# Substitutions in a nanobody directed at a DUF1667 protein

The target was a DUF1667 domain-containing protein from Clostridiaceae.

Target sequence: MECKKLICIGCPKGCELTVFLDGKQVTKVEGNHCKKGAAYGEKEVTAPTRIVTSTVPVLEGEIPVVPVKTAFDIPKDKILACVQALKNVKVTAPVEIGDVIVHDIVHTGVDVVATKKIRVNATKKYLYKEL

Starting nanobody, numbered sequentially like the target: EVQLVESGGGLVQAGGSLRLSCAASGRTFRRLTVGWFRQAPGKERTFVARIYRNGSITYYADSVKGRFTISRDNAKNTVYLQMNSLKPEDTAIYYCAARHVVIYEDGPPYWGQGTQVTVSS

Predicted structure:
Amino acid sequence: MECKKLICIGCPKGCELTVFLDGKQVTKVEGNHCKKGAAYGEKEVTAPTRIVTSTVPVLEGEIPVVPVKTAFDIPKDKILACVQALKNVKVTAPVEIGDVIVHDIVHTGVDVVATKKIRVNATKKYLYKEL
Amino acid sequence: EVQLVESGGGLVQAGGSLRLSCAASGRTFRRLTVGWFRQAPGKERTFVARIYRNGSITYYADSVKGRFTISRDNAKNTVYLQMNSLKPEDTAIYYCAARHVVIYEDGPPYWGQGTQVTVSS
């Protein structure tokens, strides 16, 4: 039997939870003041999710990269795939906060969005056949 | 996917004016950088003008600066090229091209079919 401790974010009390496991099966959650805390504890140990942050190259930008994040949590077991998918993505300035950079990252239903405005660098132009 | 349709080409005397239009289909017009290119007979396609998605940033080839103006109307999903003081050397097929702000490795720019502009002396 294994136990894990975590802080419930399901209500303003911030209960300290103890989640008991037998293998992969949650057997008990203690320390919660309401049903939301018990559900949170079970979900967190069985189906964890996270926000992923990263950077993406920016062409013609005053800064050559833009920070990005997943708009919502994604399953923890998809984090590596998400990071790998972002390695092949580039953007062109200008970039606005909230711009969708990747739609439906790794089949999560969650978009990856820009978190910083990046202006065009006026001294760098595409002059020839590039758009 | 974006489809681009040029219009407004034709025959005009030197010193005259034309306005080319590039109508874009699809829901992503506001996210497009749009440009005009031209190809004269027997020559390679060359850059004419570019307008970024924010509309206030434009670039022009030296050969057209002061004579041509690129603009966009987001309500009509259309980019315009106003061509003034036309010269015979402006004779070419004019192409509209567009690119998303996001570049996927397999996502080349979109091109229209072109519209002929002929400037007679």

All structures and outcomes below were computed, and none was tested experimentally.

## Round 1

Predicted binding with Arg53Asn, Tyr59Trp, Val101Trp and Val102Glu in the binder worsened. Neither this variant nor the starting design could be placed reliably on the target, so contacts offered no explanation. The starting design remained the running best.

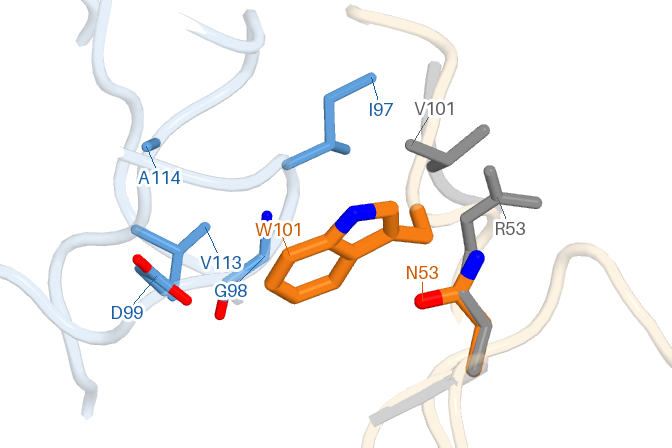
Val101Trp and Arg53Asn near target Ile97, Gly98 and Asp99, with the old binder overlaid on the new pose (old side chains gray, new orange, target blue). In every panel, a dashed line is a polar contact in that particular model; the text follows the consensus of the predictions, so the two can differ.

## Round 2

Modeling suggested that, upon Thr33Ile, the binder gained affinity. A defined pose emerged, with Ile33 in CDR1 resting against target Thr92. Replacing a hydroxyl with hydrocarbon plausibly improved packing there. The substitution was carried forward.

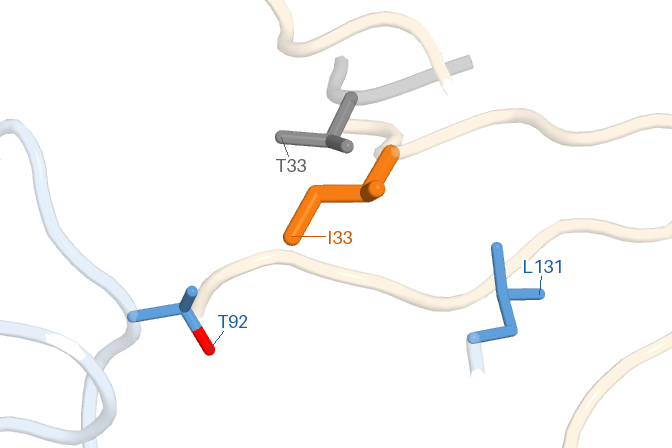
Thr33Ile beside target Thr92 and Leu131.

## Round 3

According to the prediction, Ile57Phe and Arg99Lys made the binder worse at holding the target. In CDR2, Phe57 kept isoleucine's contact with target Val120 but lost Pro94. In CDR3, Lys99 still engaged target Leu131 but lacked arginine's salt bridge to Glu60 and hydrogen bond to Thr92. A single amine probably could not serve as many partners as the branched guanidinium. Neither substitution was kept.

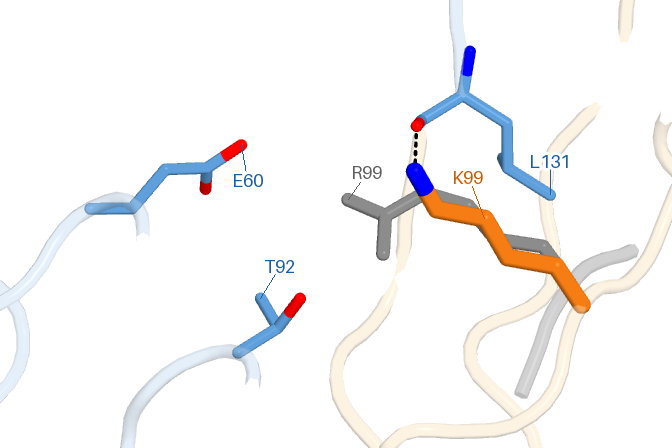
Arg99Lys with target Glu60, Thr92 and Leu131.

## Round 4

The variant with Ile33Thr, Val34Met, Asn54Asp and Ile103Glu was predicted to bind far less strongly and was discarded. Previously, binder Ile33 had met target Thr92, and binder Ile103 had paired backbones with target Lys90. The variant had no reliable pose, leaving the cause unresolved.

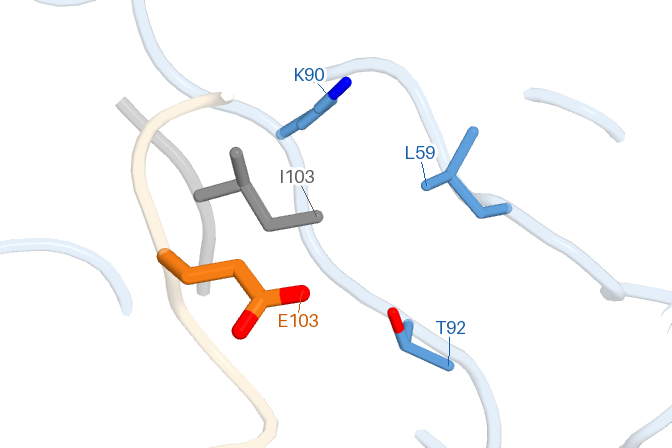
Ile103Glu with target Leu59, Lys90 and Thr92.

## Round 5

Ile33Gln and Glu105Thr, when placed in the running best, appeared unfavorable to modeled binding. The binder's polar Gln33 only grazed target Thr92, and its Thr105 lacked the backbone hydrogen bond that Glu105 had made with target Asn88. Binder Arg99 also lost its hydrogen bond to target Thr92. Both substitutions were dropped.

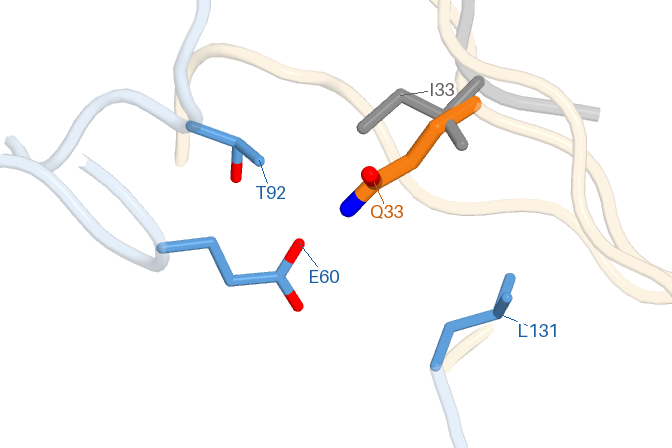
Ile33Gln near target Glu60, Thr92 and Leu131.

## Round 6

The computed effect of Val34Leu and Arg50Thr on binding was strongly detrimental, and neither was retained. No dependable pose remained. Arg50 in CDR2 had formed a salt bridge with target Glu60 and lain against Leu131, which binder Val34 only brushed. Short, neutral threonine presumably could not replace arginine, although its effect was not isolated.

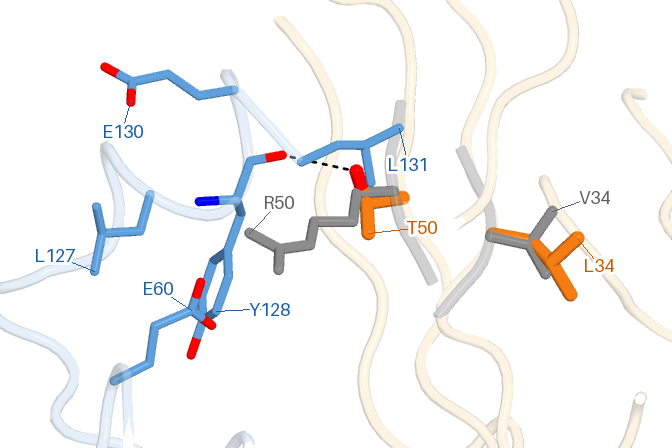
Arg50Thr and Val34Leu with target Glu60, Tyr128 and Leu131.

## Round 7

Predicted binding with Ile33Lys and Val102Leu worsened, leaving the running best unchanged. Binder Lys33 traded packing against target Thr92 for a salt bridge to Glu60 and contact with Leu131. Binder residue 102 shifted from target Val91 and Ile101 to Val95 and Asp99. The hydrogen bonds from binder Arg99 to target Thr92 and from binder Ile103 to target Lys90 disappeared, perhaps outweighing the new charge pair.

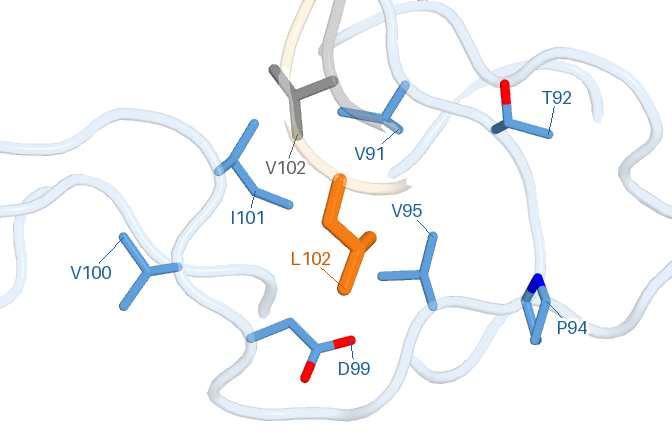
Val102Leu among target Val91, Val95, Asp99 and Ile101.

## Round 8

Modeling suggested that, upon Ile33Leu and Ala97Ile, the binder lost much of its affinity. Binder Ile33 had sat against target Thr92, and binder Ala97 had just reached target Leu131. Altered branching or added bulk may have spoiled the fit, but the variant's placement was too uncertain to tell. It was set aside.

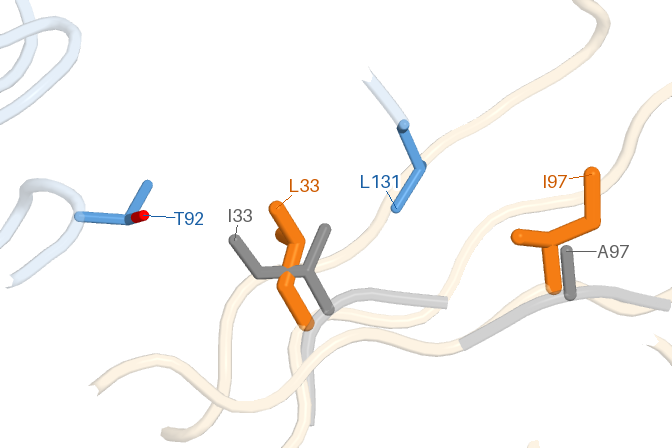
Ile33Leu and Ala97Ile with target Thr92 and Leu131.

## Round 9

According to the prediction, Arg30Lys and Ile33Thr weakened the binder's hold. Binder position 30 made no lasting contact in either form. Thr33 gave up the packing against target Thr92, and binder Arg50 and Arg99 lost their links to target Glu60 and Thr92, respectively, although other CDR3 contacts formed. This suggested that Ile33 helped seat the surrounding interface, and it stayed in the unchanged running best.

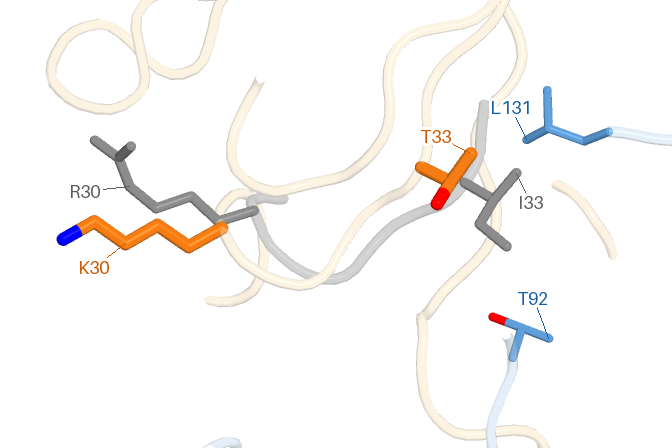
Ile33Thr and Arg30Lys with target Thr92 and Leu131.

## Round 10

The variant with Ala97Trp and Ile103Trp was expected to bind far less strongly and was rejected. It gave no trustworthy pose. The large rings may have crowded CDR3, disturbing its backbone pairing with target Lys90.

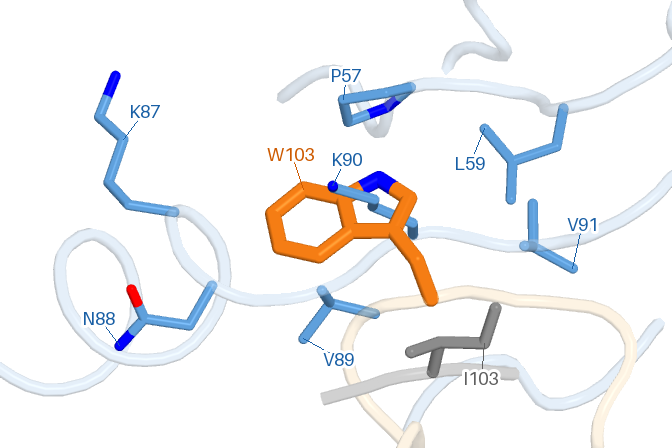
Ile103Trp near target Asn88, Val89 and Lys90, with the variant overlaid on the earlier pose.

## Round 11

Gly55Asp and Ile57Tyr, when placed in the running best, appeared favorable to modeled binding, and both were kept. In CDR2, Asp55 made no steady contact, while Tyr57 preserved isoleucine's packing against target Pro94 and Val120. The gain may have been indirect: binder Tyr52 now met target Glu60 and Thr92, and binder Arg50 replaced Phe47 and Tyr59 against target Tyr128.

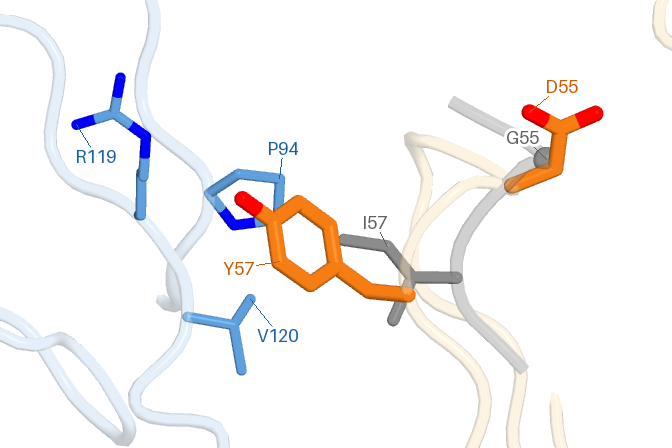
Ile57Tyr and Gly55Asp near target Pro94, Arg119 and Val120.

## Round 12

The computed effect of Arg53Ala and Val101Lys on binding was favorable, and both were carried forward. The salt bridge to target Asp99 passed from Arg53 in CDR2 to Lys101 in CDR3. Lysine kept valine's backbone pairing with target Thr92, and added packing against Val91 and a hydrogen bond to the Pro94 backbone. Its hydrocarbon stem and charged tip seemed to suit this mixed surface.

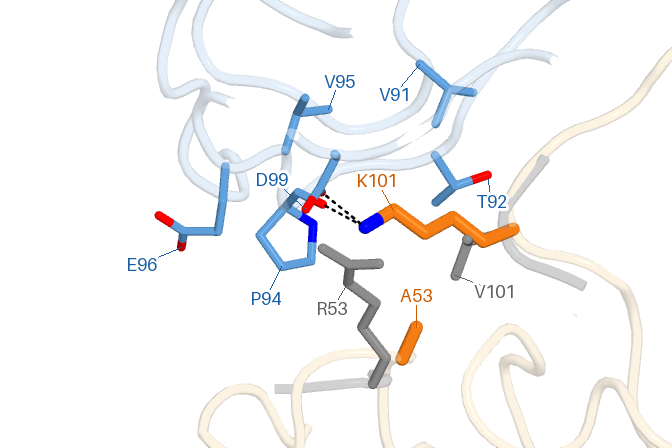
Val101Lys and Arg53Ala with target Val91, Thr92, Pro94 and Asp99.

## Round 13

Predicted binding with Val34Ile, Tyr104Gly, Gly107Ser and Pro109Val improved, and all four were kept. Binder Gly104 surrendered tyrosine's packing against target Val89 and Val102. Binder Ile34 and Val109 only skimmed target Leu131, and Ser107 had no steady partner. Although binder Tyr59 regained contact with target Tyr126, the contacts did not clearly explain the improvement.

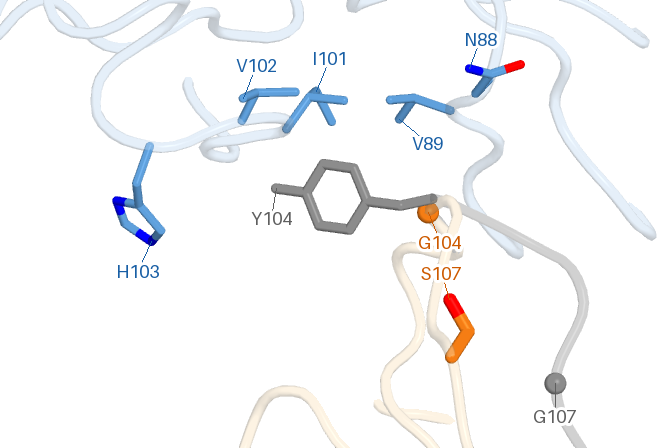
Tyr104Gly and Gly107Ser near target Asn88, Val89 and Val102.

## Round 14

Modeling suggested that, upon Arg31Asn and Tyr57Asp, the binder gained affinity, giving a new running best. Yet binder Asn31 lost arginine's hydrogen bond to the target Val100 backbone, and binder Asp57 kept target Val120 but lost Pro94. The acid might have complemented nearby target Arg119, but no salt bridge was seen and the gain remained unexplained.

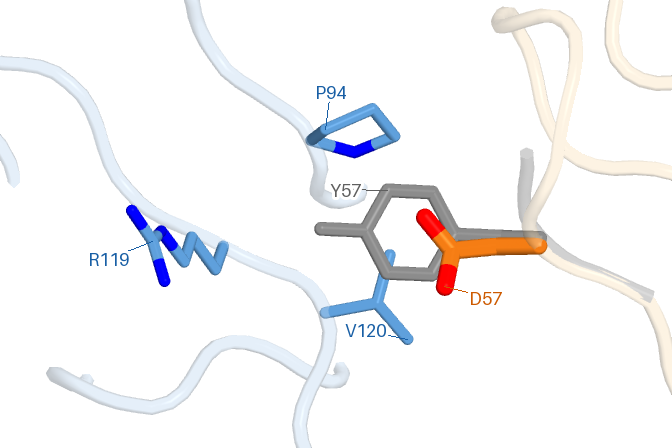
Tyr57Asp near target Pro94, Arg119 and Val120.

## Round 15

According to the prediction, Asn54Gly left the binder about as good at holding the target. Glycine removed this CDR2 side chain's packing against target Pro94, suggesting that the contact contributed little. The substitution was not adopted.

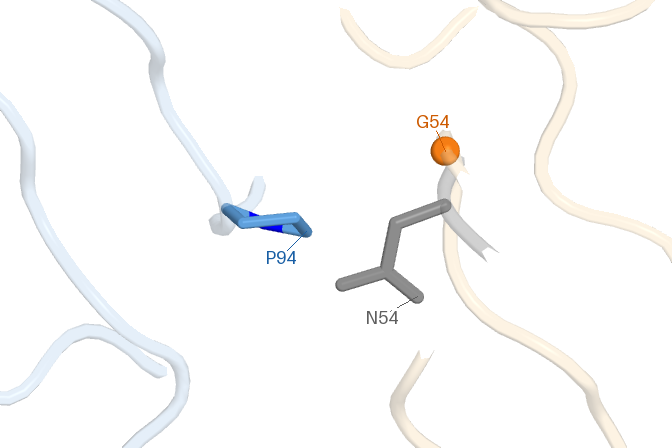
Asn54Gly beside target Pro94.

## The final design and what the predictions favored

The best design came from round 14. It had a confidently modeled interface and was predicted to bind far better than the start.

Final sequence: EVQLVESGGGLVQAGGSLRLSCAASGRTFRNLIIGWFRQAPGKERTFVARIYANDSDTYYADSVKGRFTISRDNAKNTVYLQMNSLKPEDTAIYYCAARHKVIGEDSPVYWGQGTQVTVSS

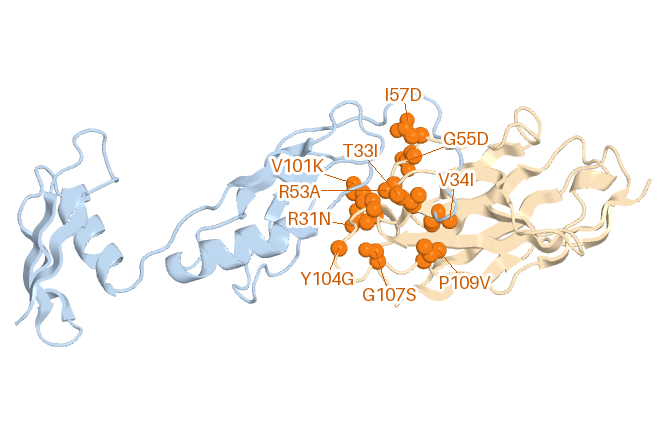
The final complex, with the target pale blue, the binder pale orange and side chains differing from the start as orange spheres.

The predictions favored isoleucine at binder position 33, against target Thr92 and Leu131, the only gain traced to a single substitution. They also favored long cationic side chains in the binder: Arg50 for target Glu60, Arg99 for target Thr92 and Leu131, and Lys101 for target Asp99. The backbones of binder residues 101 and 103 paired with target Thr92 and Lys90, while the compact, hydrophobic Val102 between them met target Val91 and Ile101. The binder's aromatic Tyr52 and framework Phe37 added contacts with target Glu60 and Leu131, respectively. Binder positions 54, 57 and 104 were more permissive.

The predictions disfavored variants that replaced binder Ile33, shortened Arg50 or Arg99, enlarged Ala97, or put charged or bulkier side chains at 102 and 103. Each of those changes came with others, so these cautions remained inferences.